# Side-chain swaps in a nanobody against a bacterial JAB domain protein

The target is a bacterial JAB domain-containing protein, or possibly one domain of it. The site spans several helices, a stretch of strand and nearby loops, mixing charged and hydrophobic side chains.

Target sequence: MSFSIRKTLRRIWSPQHKLACSAVLWQELVKDLRARSAGVRESGAFLMGLCEGDVRTIHSYVLYDDLDPKALESGYVHIDGRRMGRLWEICREQKLSVIADIHTHPGEYGQSDTDRKNPMVAVKGHIGLILPDFAARKFSRTNMGIYVYRGSHEWETVGEARNPGFFYIGL

Starting nanobody: EVQLVESGGGVVQPGGSLRLSCVASRINFALSFMAWYRQTPGNQRDWLATINIFGGGSYADSVKGRFTVSRDNAKNTVYLQMNSLRPEDTALYYCRDKIRQYWGQGTLVTVSS

The predicted pose of the binder on its target:
């Protein structure tokens, strides 16, 4: 009885988001992405965190060009397979998982055909984020792309317009 | 209980140099992305430099060419060499483990004539 009541009350008062990030970490991530894009190239990061039930919480990130110095050279993101091994080593050591990724676009935040066909992590349920204007636009959760991988190059569009509160930034 | 301990701060004249150190404990330092930030009163911490796991450095435009970040994995230490210091470089300087999201307590640098 008491455990059930406490669990029920916690569910009622907790945000019903699926993805979360602290405000401080999010600000640092966006600033890093903007600096790496430099107004001329796409940049991106793997987002590492924990999954508790249906909620993923971002705890850390690894910028693509920190992991693979050639990742941003071709005008689109490419990571050497051996460099992915270093990411897994970091995840194992930190007891975190890659729960999402993020990259920047020159203009708007729609998912391109290349983005859809080349998931950075090809696992059903993986979350892809896209920031417009090389991360230079004033951030708003309504001005970003949020996509959930469904397998076979299929993605579900989520975000504030369709799924208010999907991504919580705070605390 | 990861600890990051900055040192090497002090008072220096404009045009002078300082080398800051940050010793990290209880982490796998070779797999850490280490960064330097600074903060003046009433302002947010500003990113200055990051050293990646390969030893490559990235720099904010405000310090590029004057500051150099480096690491010594055998000593679990990241360094910030600061040359051609200016009065606007006066700040509390912090190191950060970008993977584990830990901050040091800071070391004060004062550049005054």
């Amino acid at each position: 009885m008491s455990f059930s009541i406490r669990k029920t009350l916690r569910r009622i008062w907790s945000p019903q988001h699926k993805l979360a990030c602290s405000a401080v970490l999010w600000q640092e991530l966006v600033k890093d992405l903007r600096a790496r894009s430099a107004g001329v190239r796409e940049s991106g990061a793997f987002l590492m965190g924990l999954c508790e039930g249906d909620v993923r919480t971002i705890h850390s990130y690894v910028l693509y060009d920190d992991l693979d110095p050639k990742a941003l050279e071709s005008g689109y993101v490419h990571i050497d397979g051996r460099r992915m091994g270093r990411l897994w080593e970091i995840c194992r050591e930190q007891k975190l998982s890659v729960i999402a990724d993020i990259h920047t676009h020159p203009g708007e935040y729609g998912q391109s055909d290349t983005d859809r066909k080349n998931p950075m992590v090809a696992v059903k349920g993986h979350i892809g984020l896209i920031l417009p204007d090389f991360a230079a636009r004033k951030f708003s959760r309504t001005n970003m792309g949020i996509y959930v991988y469904r397998g076979s190059h299929e993605w579900e569009t989520v975000g504030e317009a369709r799924n208010p509160g999907f991504f919580y930034i705070g605390l | 209980e990861v600890q990051l301990v900055e040192s090497g701060g002090g008072v220096v004249q404009p045009g002078g140099s300082l080398r800051l150190s940050c010793v990290a404990s209880r982490i796998n330092f070779a797999l850490s992305f280490m960064a330097w930030y600074r903060q003046t009163p009433g302002n947010q911490r500003d990113w200055l430099a990051t050293i990646n796991i390969f030893g490559g450095g990235s720099y904010a435009d405000s310090v590029k060419g004057r500051f150099t970040v480096s690491r010594d994995n055998a000593k679990n230490t990241v360094y910030l060499q600061m040359n051609s210091l200016r009065p606007e470089d006066t700040a509390l300087y912090y190191c950060r483990d970008k993977i584990r999201q830990y901050w040091g307590q800071g070391t004060l640098v004062t550049v005054s004539s």

Numbering runs sequentially along each chain, with no antibody scheme. Every structure here, and every gain, loss or tie, is computed rather than measured. Each design is compared with its parent, the best so far.

## Design 1

Q: Is swapping the binder's Ile99 to Gln likely to strengthen binding?

A: No, it probably weakens it greatly. In CDR3, Ile99 lies against target Ile90 and Gln94, and its backbone hydrogen-bonds to target Ser60. With Gln, the binder cannot be placed reliably, suggesting that this spot needs a hydrophobic anchor. The parent stays.

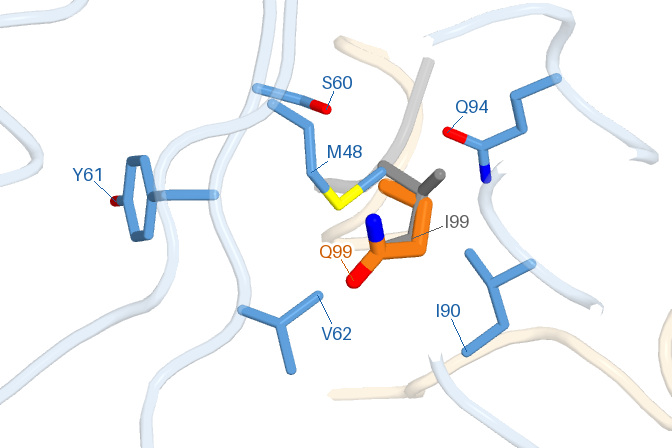
Ile99 to Gln near target Ser60, Ile90 and Gln94, with the old side chain gray, the new one orange and target residues blue. In every panel, a dashed line is a polar contact in that particular model; the description keeps to bonds found in a majority of the models.

## Design 2

Q: Could Phe33 to Leu with Ser58 to Thr give a tighter hold?

A: Yes, a tighter hold is predicted. In CDR1, Leu33 keeps Phe's contact with target Val62 but loses Asp66. In CDR2, Ser58 only grazes target Arg36, whereas Thr hydrogen-bonds to the backbone of target Asp65. That bond may help, though neither swap is isolated. Both carry forward.

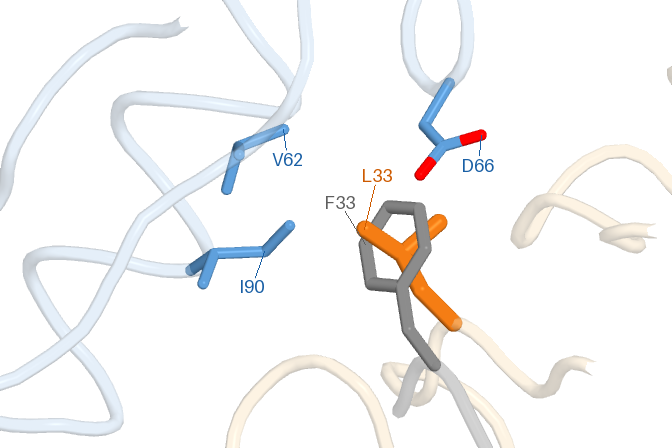
Phe33 to Leu beside target Val62, Asp66 and Ile90.

## Design 3

Q: Up, down or flat: binding after Asn28 to Tyr and Ile99 to Glu?

A: Far down, by prediction. The parent's Asn28, in CDR1, hydrogen-bonds to target Glu93, but the variant finds no dependable placement. A charge beside target Ile90 is a plausible cause, echoing Gln99, although Tyr28 may contribute. Both are dropped.

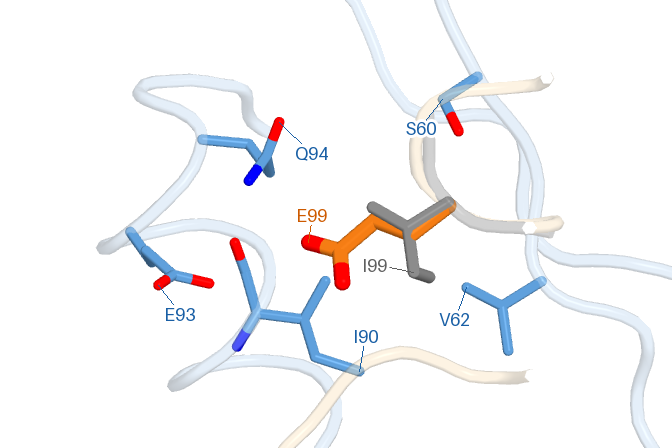
Ile99 to Glu, overlaid on the parent's pose, near target Ser60, Ile90 and Gln94.

## Design 4

Q: Are Leu31 to Ile and Asn52 to Ser likely to strengthen binding?

A: No, they probably weaken it. In CDR1, Ile31 adds target Glu89 to Leu's contact with Glu93. In CDR2, Asn52 brushes target Asp66, Leu67, Pro69 and Arg83, while the shorter Ser reaches only Asp66. These small shifts do not reveal which swap hurts, and neither is kept.

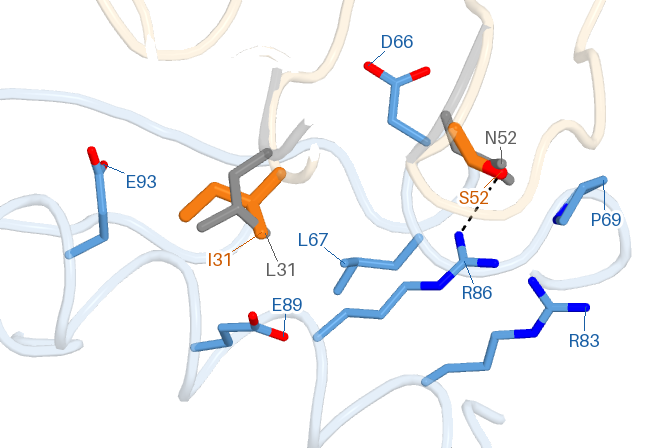
Leu31 to Ile and Asn52 to Ser, with target Asp66, Leu67, Glu89 and Glu93.

## Design 5

Q: Could Gln101 to Leu tighten the binder's hold?

A: No, the modelled hold stays similar. Either side chain at this CDR3 position rests on target Leu25, so a greasier partner apparently adds little. Elsewhere, some packing appears while two polar links to target Asp32 vanish. The parent stays.

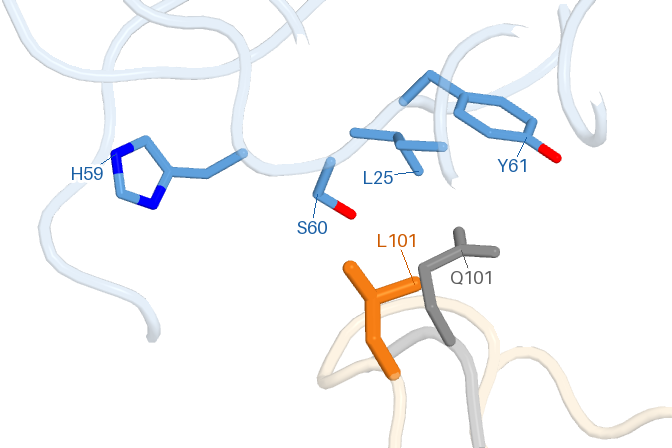
Gln101 to Leu beside target Leu25 and Tyr61.

## Design 6

Q: Up, down or flat: binding after Ile53 to Pro?

A: Up, in the prediction. Both residues lean on target Arg86, but with Pro the neighboring binder Asn52 gains hydrogen bonds to the backbone of target Asp66 and Leu67. Proline's ring restricts the backbone and may hold CDR2 in a suitable shape. This becomes the parent.

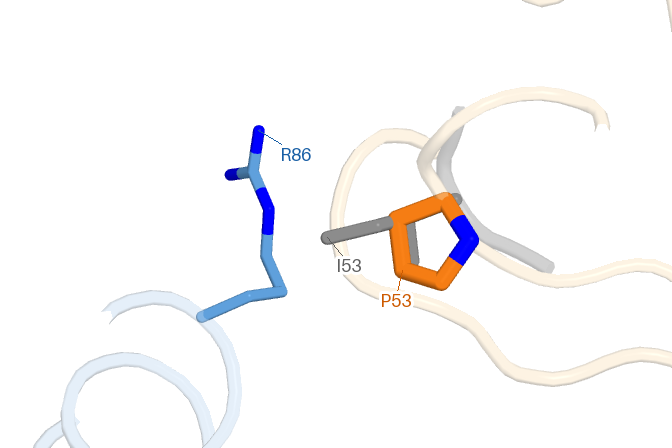
Ile53 to Pro against target Arg86.

## Design 7

Q: Are Ala30 to Arg and Leu33 to Phe likely to strengthen binding?

A: Yes, likely. Leu33 touches target Val62 and Asp66 in this parent, and the larger Phe also reaches Leu67 and Ile90. Ala30, in CDR1, has no lasting contact, and Arg only skims target Arg86. Fuller hydrophobic packing is a plausible explanation, but the swaps come together and both carry forward.

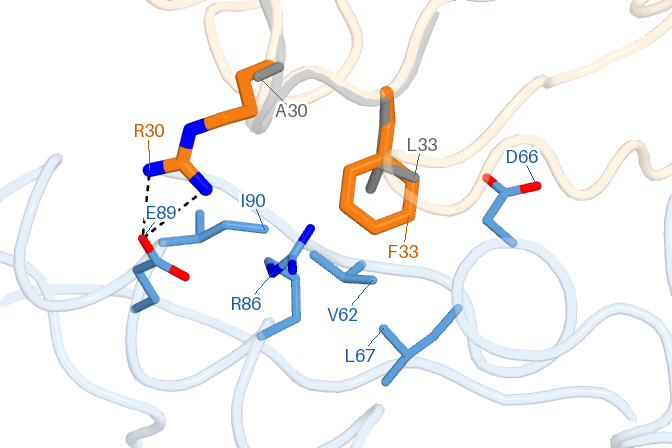
Leu33 to Phe and Ala30 to Arg, with target Val62, Leu67, Arg86 and Ile90.

## Design 8

Q: Could Pro53 to Gln give a tighter hold?

A: No, a much looser hold is expected. Gln still meets target Arg86, but binder Asn52 loses its bond to the target's Leu67 backbone, and binder Phe54 leaves target Arg82. This fits a role for proline in shaping the loop. Pro53 stays.

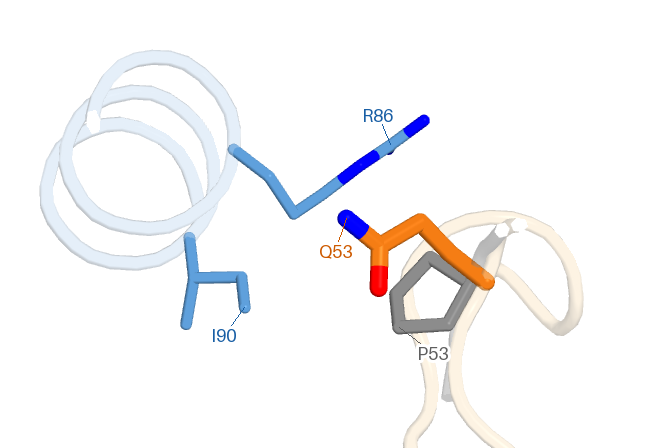
Pro53 to Gln near target Arg86 and Ile90.

## Design 9

Q: Up, down or flat: binding after Gly56 to Glu?

A: Predicted binding goes up. In CDR2, Gly56 hardly reaches target Pro69. Glu lies against that ring and forms a salt bridge with target Arg83, so added packing and a complementary charge probably explain the gain. Glu56 joins the parent.

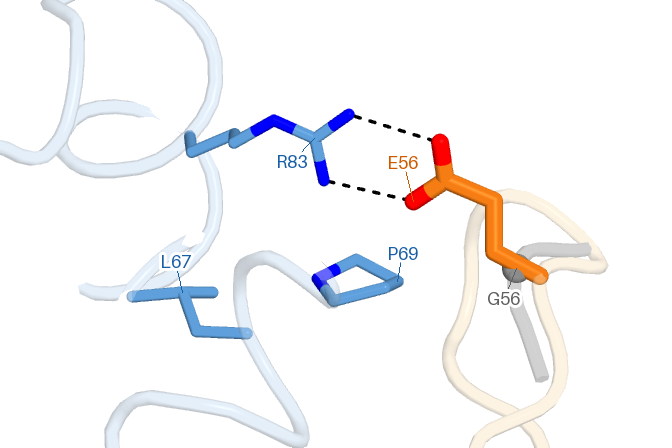
Gly56 to Glu beside target Pro69 and Arg83.

## Design 10

Q: Are Arg30 to Ala and Thr58 to Ser likely to strengthen binding?

A: No, they are probably neutral. Either residue at position 30 only brushes target Arg86. Ser58 trades Thr's contacts with target Asp65 for a hydrogen bond to Asp66 and contact with Pro69. Unless their effects cancel, neither Arg30 nor the Thr methyl group matters much here. The parent stays.

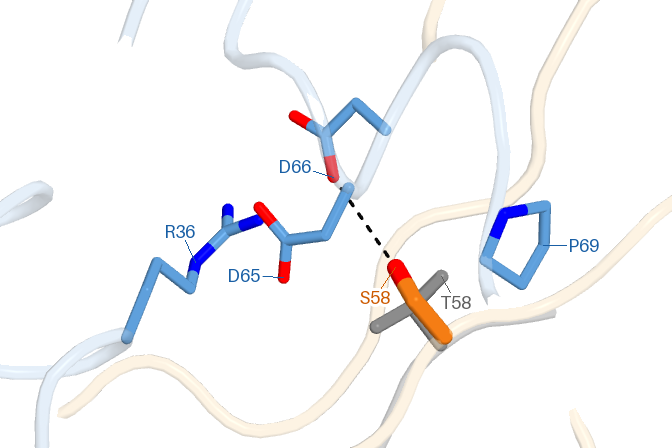
Thr58 to Ser near target Asp65, Asp66 and Pro69.

## Design 11

Q: Could Leu31 to Asn tighten the hold?

A: No, the computed hold stays similar. Leu31 rests against target Glu89 and Glu93. Asn hydrogen-bonds to both and to Arg86, and touches Ile90. The new bonds may only repay the cost of shedding water from polar groups. Leu31 stays.

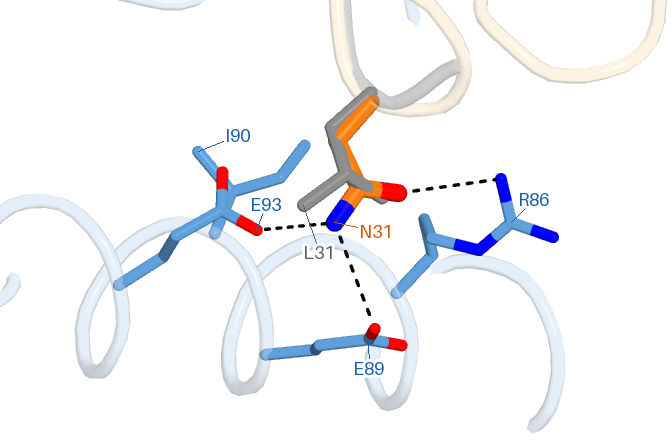
Leu31 to Asn among target Arg86, Glu89, Ile90 and Glu93.

## Design 12

Q: Up, down or flat: binding after Phe33 to Tyr and Ile99 to Arg?

A: Sharply down, by prediction. The binder adopts a different pose. Arg99 abandons target Ser60, Ile90 and Gln94 for a salt bridge with Asp32 and hydrogen bonds to Tyr61. Tyr33 bonds to target Asp66 but leaves Val62, Leu67 and Ile90. The polar links apparently cannot replace the lost packing, and both swaps are dropped.

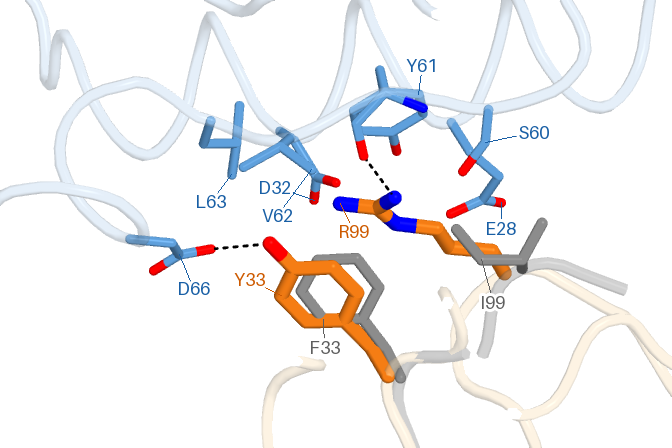
Ile99 to Arg and Phe33 to Tyr, with the old binder overlaid on the new pose, near target Asp32, Tyr61 and Asp66.

## Design 13

Q: Is Phe33 to Tyr alone likely to strengthen binding?

A: No, it probably weakens it. Tyr keeps Phe's contacts with target Val62, Asp66, Leu67 and Ile90, so these do not explain the loss, though the hydroxyl may sit poorly in a mostly hydrophobic patch. The milder drop suggests that Arg99 adds to the harm in design 12. Phe33 stays.

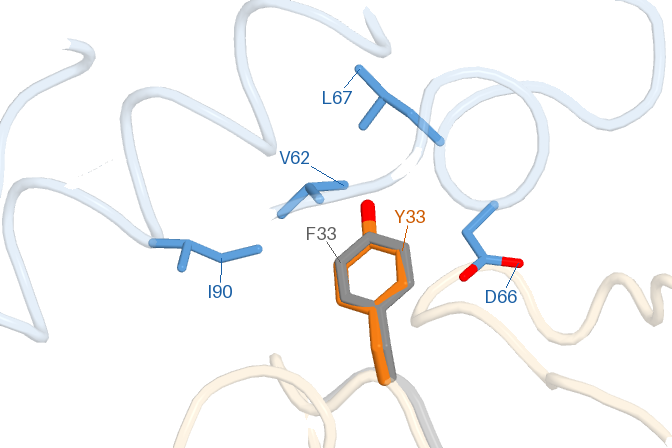
Phe33 to Tyr among target Val62, Asp66, Leu67 and Ile90.

## Design 14

Q: Could Arg100 to Asn with Gln101 to Leu give a tighter hold?

A: No, the predicted hold stays similar. In CDR3, Asn100 gives up Arg's salt bridge with target Glu93 and just grazes Gln94, while Leu101 loosens contact with target Leu25. Contacts elsewhere come and go, perhaps compensating, so the bridge looks dispensable. The parent stays.

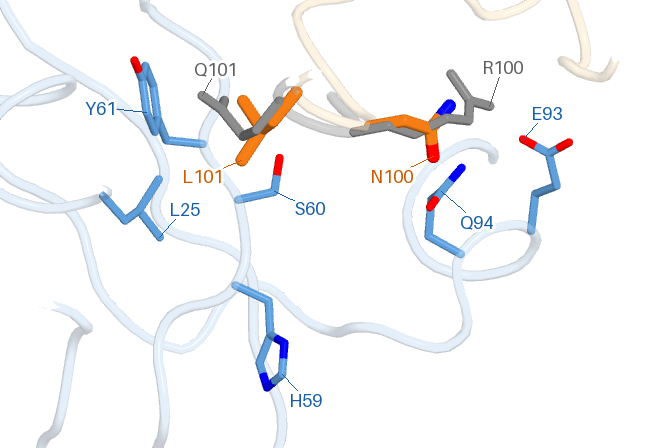
Gln101 to Leu and Arg100 to Asn, with target Leu25, Glu93 and Gln94.

## Design 15

Q: Up, down or flat: binding after Pro53 to Tyr and Arg96 to Tyr?

A: Down, in the model. Tyr53 keeps target Arg86, adds Ile90 and bonds to the backbone of Arg83 and Leu87. In CDR3, Arg96 forms salt bridges with target Glu28 and Asp32 and a hydrogen bond to Tyr61, whereas Tyr only hydrogen-bonds to Glu28. Losing either the charge or proline's rigidity could be responsible. Neither swap is kept.

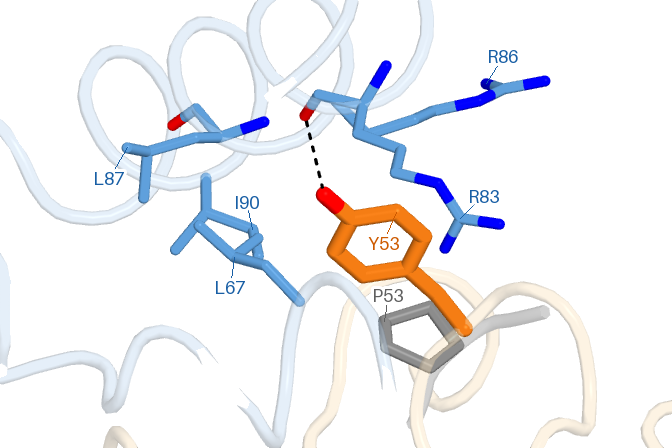
Pro53 to Tyr near target Arg83, Arg86, Leu87 and Ile90.

## Design 16

Q: Is Thr58 to Tyr likely to strengthen binding?

A: No, it probably weakens it. Tyr lies against target Arg36 and Asp65 but loses Thr's bond to the Asp65 backbone, and a new salt bridge from binder Lys98 to target Asp66 does not compensate. A short side chain seems better placed to hydrogen-bond here. Thr58 stays.

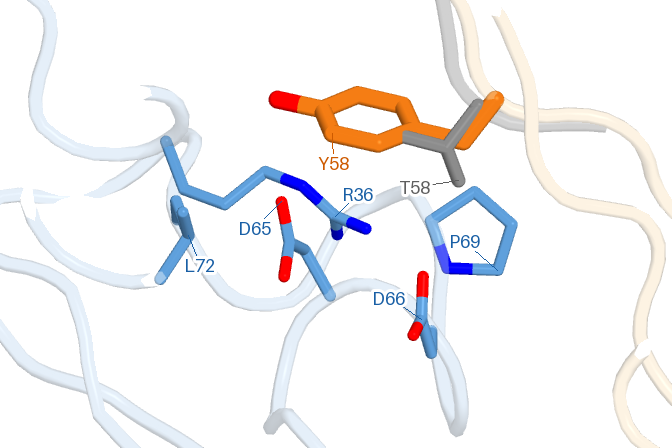
Thr58 to Tyr near target Arg36 and Asp65.

## What this target wants

The best overall is design 9, which carries Ala30 to Arg, Ile53 to Pro, Gly56 to Glu and Ser58 to Thr. It is predicted to bind far better than the start, with a confidently modelled interface.

Final sequence: EVQLVESGGGVVQPGGSLRLSCVASRINFRLSFMAWYRQTPGNQRDWLATINPFGEGTYADSVKGRFTVSRDNAKNTVYLQMNSLRPEDTALYYCRDKIRQYWGQGTLVTVSS

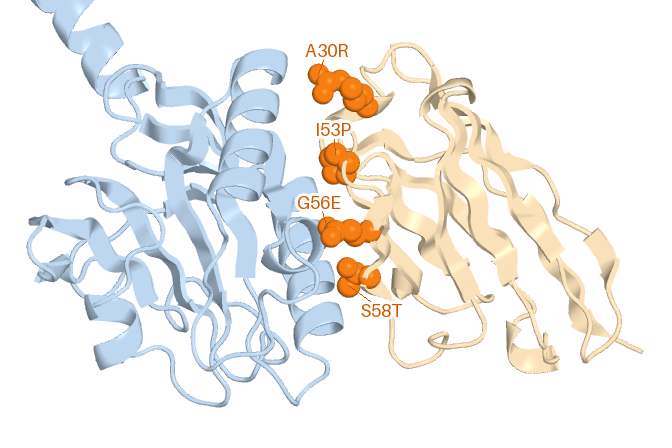
The final complex, with the target pale blue, the binder pale orange and side chains that differ from the start as orange spheres.

The predictions favor two hydrophobic anchors on the binder: Ile99 against target Ile90 and Gln94, and Phe33 across target Val62, Leu67 and Ile90. In CDR2, they favor rigid Pro53 beside target Arg86, acidic Glu56 facing target Arg83, and a small hydroxyl-bearing residue at 58 near target Asp65 and Asp66. Binder Arg96 and Lys98 complement the target's acidic Glu28 and Asp32, though neither is tested alone. Binder positions 30, 100 and 101 appear tolerant, and 31 accepts Leu or Asn.

The predictions disfavor polar or charged residues at 99, Gln at 53, and Tyr at 33 or 58.